# Optimizing an antibody Fv against an HTH araC/xylS-type domain, edit by edit

The target is an HTH araC/xylS-type domain-containing protein from Chitinophagaceae.

Target sequence (possibly one domain of the full protein): MTNHNHYTLYVLQAVELVKQQIETDPFKHRMCKELLELITPVNRKILEKAFKELYGYRIKAYQVKQRLAFSKNYLQEGMPVKRVAAKCYYRSQSAYCTAFKKEFGLTPTEWIRIIIQRTPPMLN

Starting binder, an antibody Fv with heavy chain (HC) and light chain (LC), each numbered sequentially from its first residue: VH: QVQLVESGGVVVQPGGSLRLSCAASGFTFSDDYSHWVRQAPGKGLEWVSLIDPDGGSAHYSDSVKGRFTISRDNSKNSLYLQMNSLRTEDTALYYCAKDYYEKDSDTGMAAWGQGTLVTVSS VL: QSVLTQPPSASGTPGQRVTISCSGSSANGVIKIANWYQHLPGTAPKLLIYSNSKRLSGVPDRFSGSKSGTSASLAISGLQSEDEADYYCAALARNFTWVFGGGTKLTVL

Structure prediction before any mutation:
């Protein structure tokens, strides 16, 4: 059994709701603070501790992870990398590409290239 | 010994205001979530409100939201319910209750006061 | 808002087993964690069962709680005359509000 027995039902429900909100729309709240203040009668320090113990990430790190994963959909739809970076709240395309490579092992451009290589050759 | 004592219940007219108090003793009041629960004559229990241990967050049933405000003063071991725009359907015995404090994931209203009667009638 | 449905009444004779059900409404009606309260009119309510099946200290072991799918149950075995009371289930809704069931009046014949 996990250690979640150390947390009240209020805390356990709060971490589940935070996780669901981030997974459903990782861009809805620019700042984690906005999300956390809206959801729950739970102290933020306890919430952060519980989230990390139960899911292995700090809440902000999980939010960033989900944004990067969802950004692949924008790339696949053909959105320019610079615009995708802005949608993900990165100050620069370079910062986005660095974070994307750290998460997935390749740059957004390299990832797009793999998708194009899997597309059947076009006829003239 | 854990003790909760409500006070302030009286007869008031519709549209009036009233503040209920709950005095807590025998436990560390500031560690616990606290609740108000009411029971109208001939009806079942209805949860009214909760407040977190430091007073930073509160939640309300839809029936009282916007009219009632829960608060606490941890230095006085006291819980309060400010009731505004009272209606005849707010007539009830009002209990304060403390959450279960010994197990983290296990929660419930483990200790209750005797209640204070609020009657809203013209 | 969630609604918890209980039978309005139940009855049994001393020594029998009585079960009281509690079910959530269909839209979001999954009860995750249920508590059970005993209420003797003229006294404060009393927590019996928390976290579906755990008895509060001092509650006799003839009281038991269980959960199956979207429903919770309180069972009282070896029914005694002092068990005559109102019984309420309660659950925490997703919006951090508590909901009580309508209550069940238990009569011991």
């Amino acid at each position: 059994m996990t250690n979640h027995n150390h947390y009240t039902l209020y805390v356990l429900q709060a971490v589940e709701l935070v996780k669901q909100q981030i997974e459903t729309d990782p861009f809805k709240h620019r700042m984690c603070k906005e999300l956390l203040e809206l959801i729950t009668p739970v102290n933020r320090k306890i919430l952060e501790k519980a989230f990390k113990e139960l899911y292995g990430y700090r809440i902000k790190a999980y939010q960033v992870k989900q944004r990067l994963a969802f950004s692949k959909n924008y790339l696949q739809e053909g959105m320019p990398v610079k615009r995708v970076a802005a949608k993900c709240y990165y100050r620069s395309q370079s910062a986005y590409c660095t974070a994307f490579k750290k998460e997935f092992g390749l740059t957004p451009t390299e990832w797009i290239r793999i998708i194009i290589q899997r597309t059947p050759p076009m006829l003239n | 010994q854990v003790q909760l004592v409500e006070s302030g219940g009286v007869v008031v007219q519709p549209g009036g205001s009233l503040r209920l108090s709950c005095a807590a003793s025998g436990f560390t009041f500031s560690d616990d979530y606290s609740h108000w629960v009411r029971q109208a004559p001939g009806k079942g229990l209805e949860w009214v409100s909760l407040i977190d241990p430091d007073g930073g967050s509160a939640h309300y049933s839809d029936s009282v939201k916007g009219r009632f405000t829960i608060s606490r003063d941890n230095s006085k071991n006291s819980l309060y319910l400010q009731m505004n725009s009272l209606r005849t359907e707010d007539t009830a015995l009002y209990y304060c209750a403390k959450d279960y404090y010994e197990k983290d994931s296990d929660t419930g209203m483990a200790a209750w006061g005797q209640g204070t009667l609020v009657t809203v009638s013209s | 808002q969630s609604v918890l449905t209980q039978p309005p009444s139940a009855s049994g004779t001393p020594g029998q087993r009585v079960t009281i059900s509690c079910s959530g409404s269909s839209a979001n009606g999954v009860i995750k964690i249920a508590n059970w309260y005993q209420h003797l009119p003229g006294t404060a309510p009393k927590l019996l069962i928390y976290s579906n099946s755990k008895r509060l200290s001092g509650v006799p072991d003839r009281f038991s709680g269980s959960k199956s799918g979207t429903s919770a149950s309180l069972a009282i075995s070896g029914l005694q005359s002092e068990d005559e009371a109102d019984y309420y289930c309660a659950a925490l809704a997703r919006n951090f509000t508590w909901v009580f069931g309508g209550g069940t009046k238990l009569t011991v014949l």

Every structure and binding outcome below is a computational estimate, and none has been measured.

## Round 1: HC H35R and HC D99P

The starting design is the first parent. In it, H35 in CDR-H1 and D99 in CDR-H3 both hydrogen-bond to the target's Y10, and D99 also packs against that ring. This round swaps H35 for a longer, charged arginine and D99 for proline.

So, the H35R/D99P variant versus the parent: the variant is predicted to bind weaker. The model gives no trustworthy placement for either new residue, so their contacts are unknown. Proline has no polar side chain to replace the aspartate's, which may be part of the reason, but the two edits can't be separated. The parent stays.

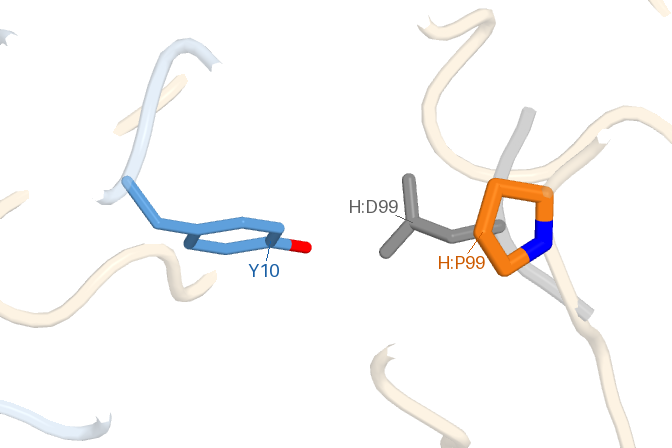
HC D99P, with the old side chain in gray, the new one in orange and the target's Y10 in blue. Only one of the repeated predictions is pictured each time, with dashes for its possible hydrogen bonds; some don't hold up in repeat predictions, and the text doesn't count them.

## Round 2: HC Y33G and HC T107Y

Y33 in CDR-H1 packs on the target's Y10 and P41. T107, late in CDR-H3, only grazes the target's L9 and Y10. The edits strip the side chain from position 33 and put a large aromatic at 107.

From what the model says, Y33G with T107Y likely diminishes binding. Neither new residue is placed reliably. Glycine has no side chain to cover Y10 and P41, so a loss of packing is a reasonable inference, though T107Y may contribute too. The parent is unchanged.

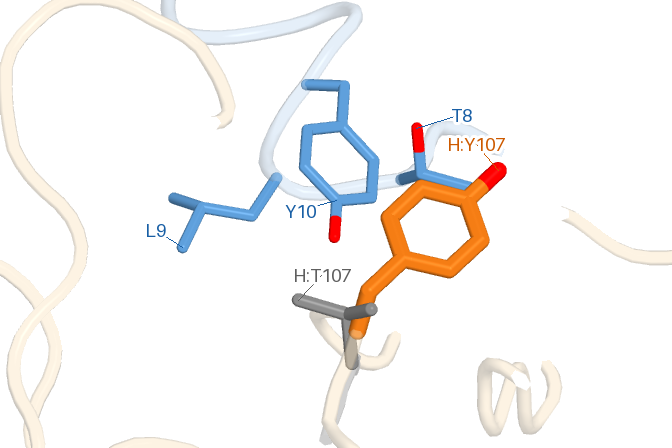
HC T107Y beside the target's T8, L9 and Y10.

## Round 3: HC D52N and HC D104G

D52 in CDR-H2 packs on the target's P41. D104 in CDR-H3 packs on the target's H6 and shares a backbone-to-backbone hydrogen bond with N5. D52N keeps the size and drops the charge; D104G removes the side chain altogether.

Following D52N and D104G, binding to the target is predicted to be enhanced. Oddly, the direct contacts get lighter: N52 makes only slight contact with P41, and G104 does the same with N5 and H6. The contacts therefore don't explain the gain. Both edits remove a negative charge, which may matter, but nothing here says which one helps. Both carry forward into the new parent.

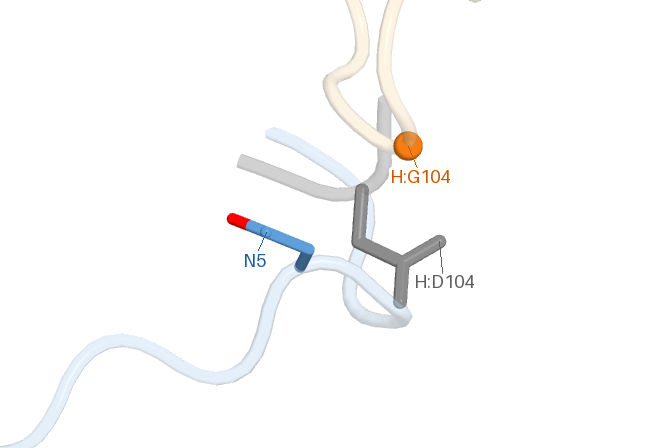
HC D104G near the target's N5, with the old binder laid onto the new pose.

## Round 4: HC L50I and HC T107E

L50 in CDR-H2 lightly touches the target's Y10 and P41, and T107 brushes L9. The edits are a same-sized hydrophobic swap at 50 and a negative charge at 107.

The L50I/T107E variant is predicted to engage the target less strongly than the parent does. The model is unsure where either new side chain goes. A charge at 107, close to the greasy L9, is a plausible culprit, but L50I could also be at fault. Neither edit is kept.

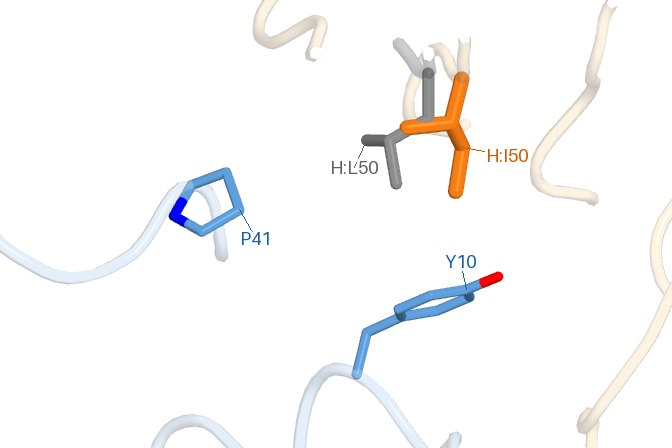
HC L50I near the target's Y10 and P41.

## Round 5: HC G104I and LC T97A

G104, introduced in round 3, sits lightly against the target's N5 and H6. T97 in CDR-L3 has no steady contact with the target. The edits add a bulky hydrophobic at 104 and trim 97 to alanine.

So, the G104I/T97A variant versus the parent: they are predicted to bind about the same. I104 touches only N5, and A97 is as idle as T97 was. Nearby, HC S105 gains a hydrogen bond to the backbone of N5 while HC D106 loses its packing on T8, a trade that may roughly cancel out. The parent keeps G104 and T97.

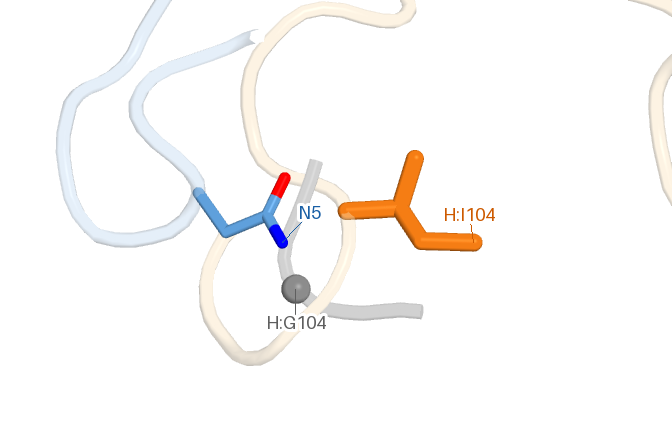
HC G104I and the target's N5.

## Round 6: HC D99I and LC L92R

D99 again supplies a hydrogen bond and packing to the target's Y10. L92 in CDR-L3 packs on the target's L9, Y10 and Q13. One edit replaces an acid with a hydrophobe; the other does roughly the reverse, replacing a hydrophobe with a positive charge.

From what the model says, D99I with L92R likely diminishes binding, and by a large margin. Neither new residue gets a dependable position. Isoleucine can't make a side-chain hydrogen bond to Y10, and arginine is a poor stand-in for leucine against L9, so either could be responsible. The parent stands.

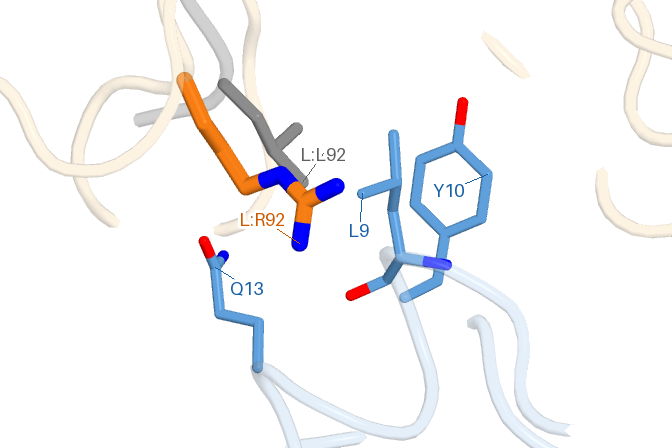
LC L92R beside the target's L9, Y10 and Q13.

## Round 7: HC Y33M and HC K103R

Y33 packs on the target's Y10 and P41 and hydrogen-bonds to the backbone of P41. K103 in CDR-H3 has no steady contact. The edits trade the aromatic at 33 for a flexible hydrophobe and one positive residue at 103 for another.

Following Y33M and K103R, binding to the target is predicted to be enhanced. M33 keeps the packing on Y10 and P41 but gives up the hydrogen bond. R103 now packs on H6 and Y7, hydrogen-bonds to Y7 and forms a salt bridge with the target's E53. The whole pose shifts, and HC Y101 picks up contacts with T8, P41 and V42. The new arginine contacts are the likeliest source of the gain, though Y33M comes along with them. Both edits join the parent.

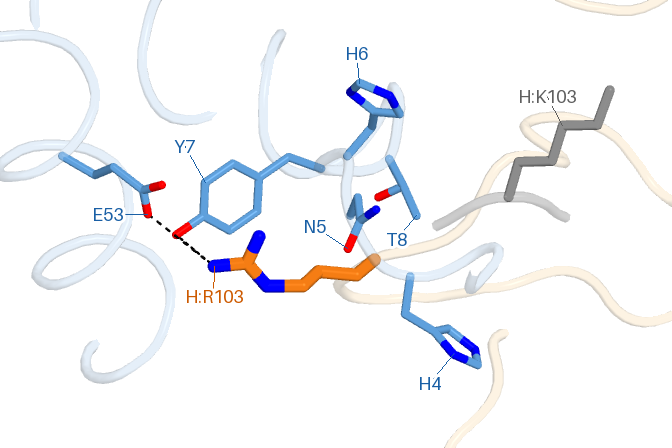
HC K103R among the target's H4, N5, H6, Y7, T8 and E53, with the old binder laid onto the new pose.

## Round 8: HC Y101I and LC W98L

Y101 in CDR-H3 is now busy: its backbone hydrogen-bonds to the target's T8, its side chain hydrogen-bonds to the backbones of P41 and N43, and its ring packs on V42 and I46. W98 in CDR-L3 packs on Y10 and hydrogen-bonds to it. Both aromatics become aliphatic.

The Y101I/W98L variant is predicted to engage the target far less strongly than the parent does. The new contacts can't be read with any confidence. Isoleucine and leucine are still greasy, but neither can make the lost side-chain hydrogen bonds, which probably hurts. Which swap costs more is unknown, and the parent is retained.

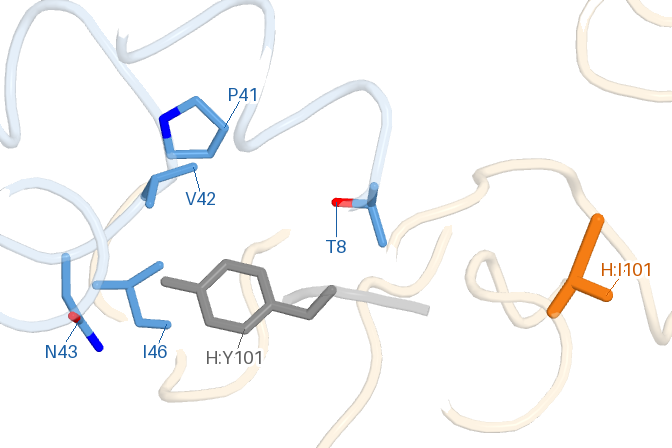
HC Y101I near the target's T8, P41, V42, N43 and I46.

## Round 9: HC T107W and LC I33P

T107 now packs on the target's T8 and L9, and I33 in CDR-L1 packs on L9. The edits put a very large aromatic at 107 and a proline at 33.

So, the T107W/I33P variant versus the parent: they are predicted to bind about the same. W107 leaves T8 and L9 and only skims H4, while P33 still packs on L9. LC R94 also drops a hydrogen bond to Q20. Even so, the prediction barely moves, which suggests that T107's contacts aren't critical. Neither edit is adopted.

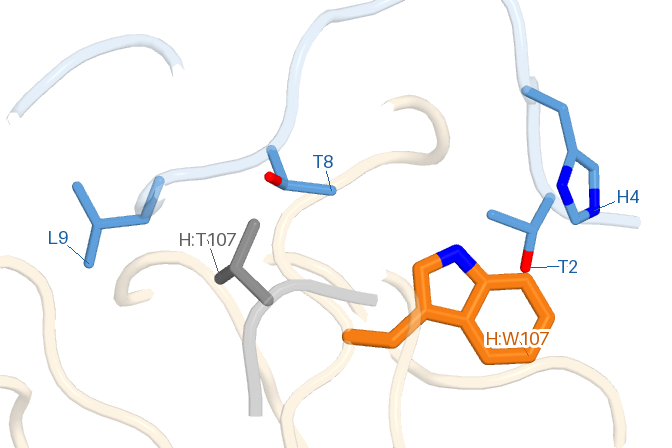
HC T107W with the target's T2, H4, T8 and L9.

## Round 10: HC M33I and LC F96L

M33 packs on the target's Y10 and P41. F96 in CDR-L3 covers a wide patch: Y10, Q13, A14, T40 and P41. Both edits keep the residue hydrophobic but change its shape, and F96L also removes a ring.

From what the model says, M33I with F96L likely diminishes binding, and heavily. The model can't settle either replacement. Leucine is smaller than phenylalanine and may not fill the same patch, but M33I could share the blame. The parent is untouched.

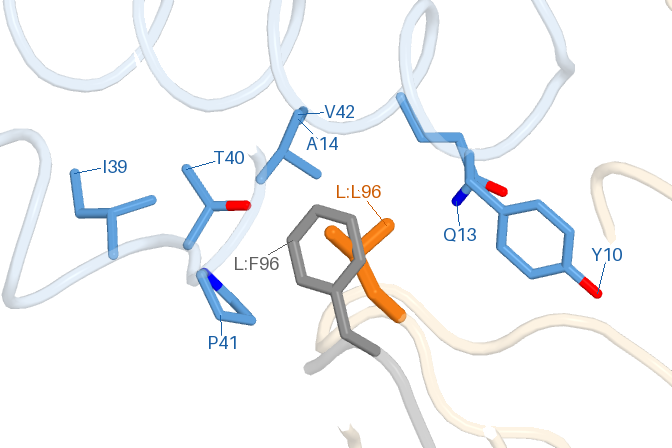
LC F96L near the target's Y10, Q13, A14, I39, T40, P41 and V42.

## Round 11: HC D99A and HC R103F

D99 still hydrogen-bonds to and packs on the target's Y10. R103 holds its salt bridge with E53 and its contacts with H6 and Y7. Here the acid shrinks to alanine and the arginine becomes a neutral aromatic.

Following D99A and R103F, binding to the target is predicted to be greatly reduced. No reliable contacts emerge for A99 or F103. Phenylalanine can't form a salt bridge with E53, and alanine can't replace the aspartate's hydrogen bond, so both losses are credible. The parent stays put.

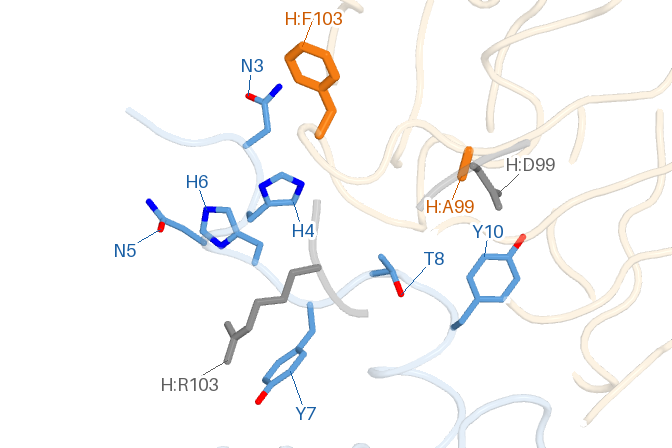
HC R103F and HC D99A near the target's N3, H4, N5, H6, Y7, T8 and Y10.

## Round 12: HC N52D and LC L92M

N52 now hydrogen-bonds through its side chain to the backbone of the target's P41. L92 packs on L9, Y10 and Q13. N52D restores the starting residue, and L92M swaps one hydrophobe for another.

The N52D/L92M variant is predicted to engage the target far less strongly than the parent does. The modelled positions of both residues are too uncertain to interpret. Since methionine is also hydrophobic, polarity alone can't account for a loss at 92; the returning negative charge at 52 is another candidate. N52 and L92 remain.

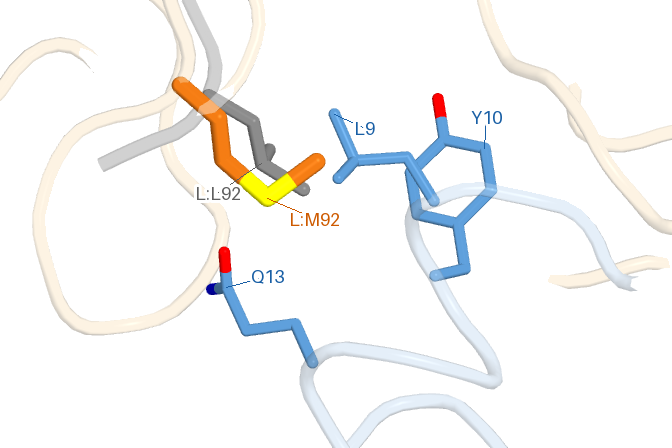
LC L92M beside the target's L9, Y10 and Q13.

## Round 13: HC S57G and HC S105P

S57 in CDR-H2 packs on the target's P41, while S105 in CDR-H3 has no steady contact. The edits remove one small side chain and place a rigid proline in the long loop.

So, the S57G/S105P variant versus the parent: the variant is predicted to bind tighter. G57 sits lightly against T40 and P41, and P105 just reaches T2. Around them, HC L50 packs on P41, HC H59 packs on T40, and HC D54 hydrogen-bonds to N43. Some contacts go too, including Y101's hydrogen bond to P41. Less bulk at 57 may let CDR-H2 sit closer, but that is a guess, and S105P isn't isolated. Both edits enter the parent.

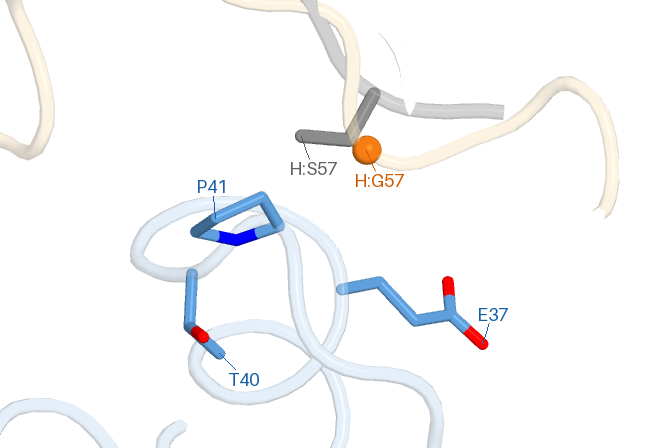
HC S57G near the target's E37, T40 and P41.

## Round 14: HC Y101T and HC D106E

Y101 still hydrogen-bonds to T8 and to the backbone of N43 and packs on V42 and I46. D106 in CDR-H3 packs on T8 and L9, and its side chain hydrogen-bonds to the backbone of L9. Threonine keeps a hydroxyl but loses the ring; glutamate keeps the charge but is longer.

From what the model says, Y101T with D106E likely diminishes binding by a wide margin. Neither new side chain can be located with confidence. Threonine is too small to replace tyrosine's packing on V42 and I46, a likely part of the loss. The effect of D106E stays unresolved, and the parent holds.

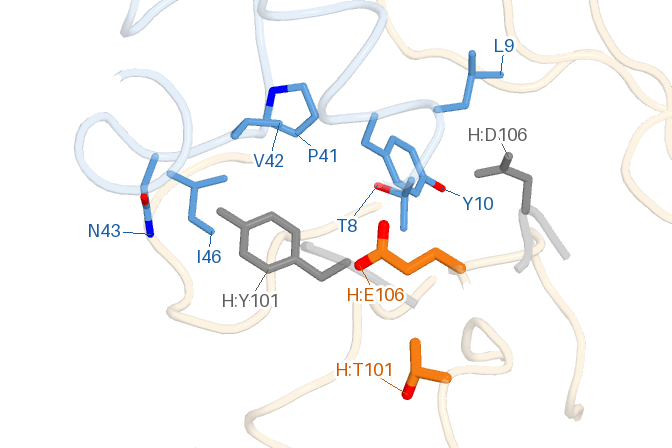
HC Y101T and HC D106E among the target's T8, L9, Y10, P41, V42, N43 and I46.

## Round 15: LC I33T and LC T97A

I33 packs on the target's L9, and T97 remains out of contact. The edits make 33 smaller and more polar, and try alanine at 97 again.

Following I33T and T97A, binding to the target is predicted to be essentially unaltered. T33 touches L9 only lightly, and A97 touches nothing. Together with the proline tried earlier, this suggests that position 33 adds little. The parent is kept.

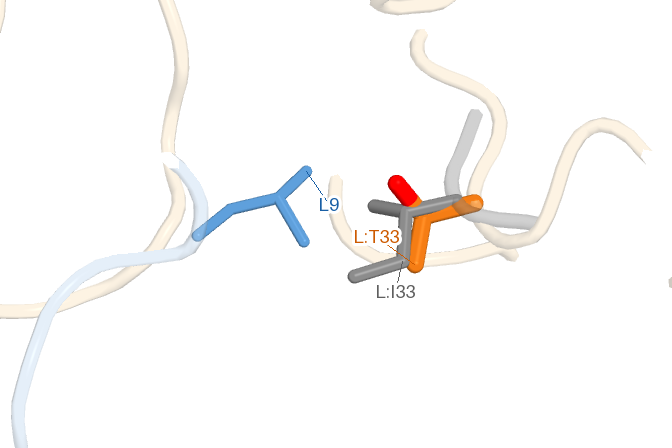
LC I33T and the target's L9.

## Round 16: HC D54E and LC Y50H

D54 in CDR-H2 hydrogen-bonds to the target's N43. Y50, a light-chain framework residue, has no steady contact. The edits lengthen the acid and replace the tyrosine with histidine.

The D54E/Y50H variant is predicted to engage the target about as strongly as the parent does. E54 keeps the hydrogen bond to N43, as its matching charge would allow, and H50 stays clear of the target. Neither edit is carried forward.

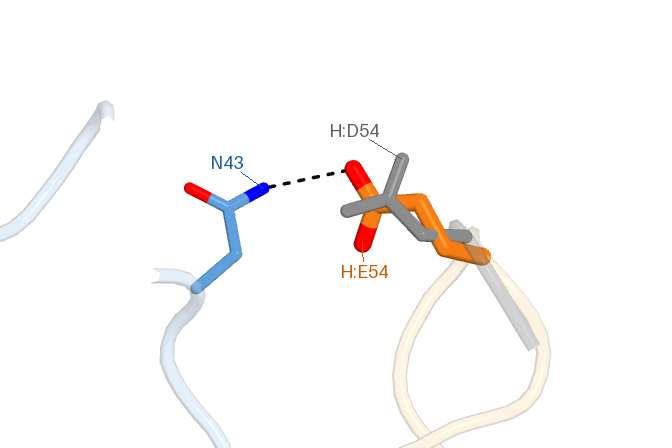
HC D54E and the target's N43.

## Round 17: HC N52F and HC E102G

N52 hydrogen-bonds to the backbone of P41. E102 in CDR-H3 packs on the target's Y7 and I46, forms a salt bridge with K49 and pairs backbone-to-backbone with T8. The edits bring in a large aromatic at 52 and delete the side chain at 102.

So, the N52F/E102G variant versus the parent: the variant is predicted to bind much weaker. F52 packs on P41 and V42, and G102 keeps its backbone bonding to T8, but the salt bridge and the packing on Y7 and I46 are gone. Losing the partner for K49 is a likely cause, with N52F possibly adding to it. The parent survives.

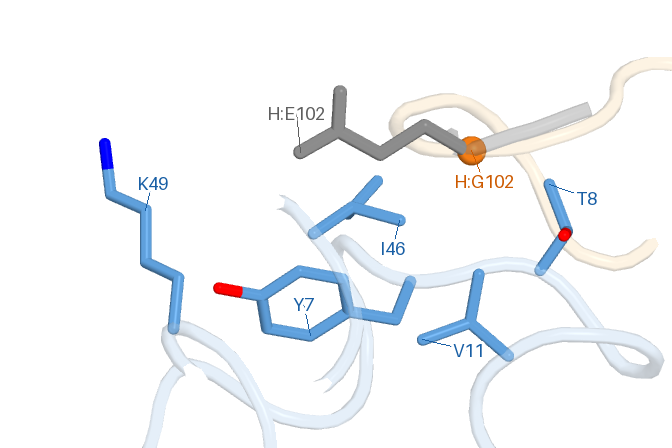
HC E102G near the target's Y7, T8, V11, I46 and K49.

## The final design

The best design overall is the parent from round 13. It carries HC Y33M, D52N, S57G, K103R, D104G and S105P, and the light chain is unchanged. It is predicted to bind far better than the start, with moderate confidence in the modelled interface.

Final binder: VH: QVQLVESGGVVVQPGGSLRLSCAASGFTFSDDMSHWVRQAPGKGLEWVSLINPDGGGAHYSDSVKGRFTISRDNSKNSLYLQMNSLRTEDTALYYCAKDYYERGPDTGMAAWGQGTLVTVSS VL: QSVLTQPPSASGTPGQRVTISCSGSSANGVIKIANWYQHLPGTAPKLLIYSNSKRLSGVPDRFSGSKSGTSASLAISGLQSEDEADYYCAALARNFTWVFGGGTKLTVL

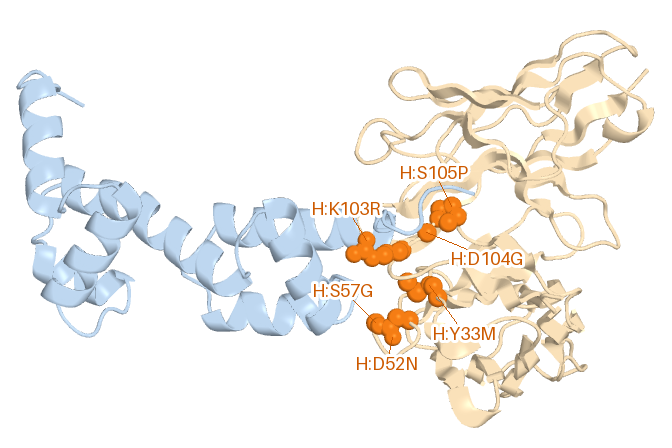
The whole final complex, target in pale blue and binder in pale orange, with the side chains that differ from the start shown as orange spheres.

## What this target wants from a binder

The predictions favor a binder that surrounds the target's Y10 and P41 while CDR-H3 runs along the stretch from H4 to L9. Around Y10, they favor an acid at HC 99: proline, isoleucine and alanine all come out worse, though always alongside a second edit. LC L92, F96 and W98 look best left as they are, with the same caveat. At HC 33, methionine is in the best design, while glycine and isoleucine appear only in losing pairs.

In CDR-H3, the charges seem to pay when they have partners: E102 with the target's K49, and R103 with E53. Y101 appears to need both its ring and its hydroxyl, since neither isoleucine nor threonine holds up in the pairs tried. In CDR-H2, asparagine at 52 is favored over aspartate and phenylalanine, and a small residue at 57 is compatible with the best design.

Some positions look forgiving. LC 33, 50 and 97 tolerate their swaps, as does HC D54 when it becomes glutamate. HC 104 accepts isoleucine as readily as glycine. HC 107 takes tryptophan without harm, while tyrosine and glutamate there appear only in losing pairs.

The things to avoid are stripping the polar or charged group from HC 99, 102 or 103, and shrinking the aromatics that face Y10, P41 and V42. Because every round changes two residues, single-edit tests would be the natural next step.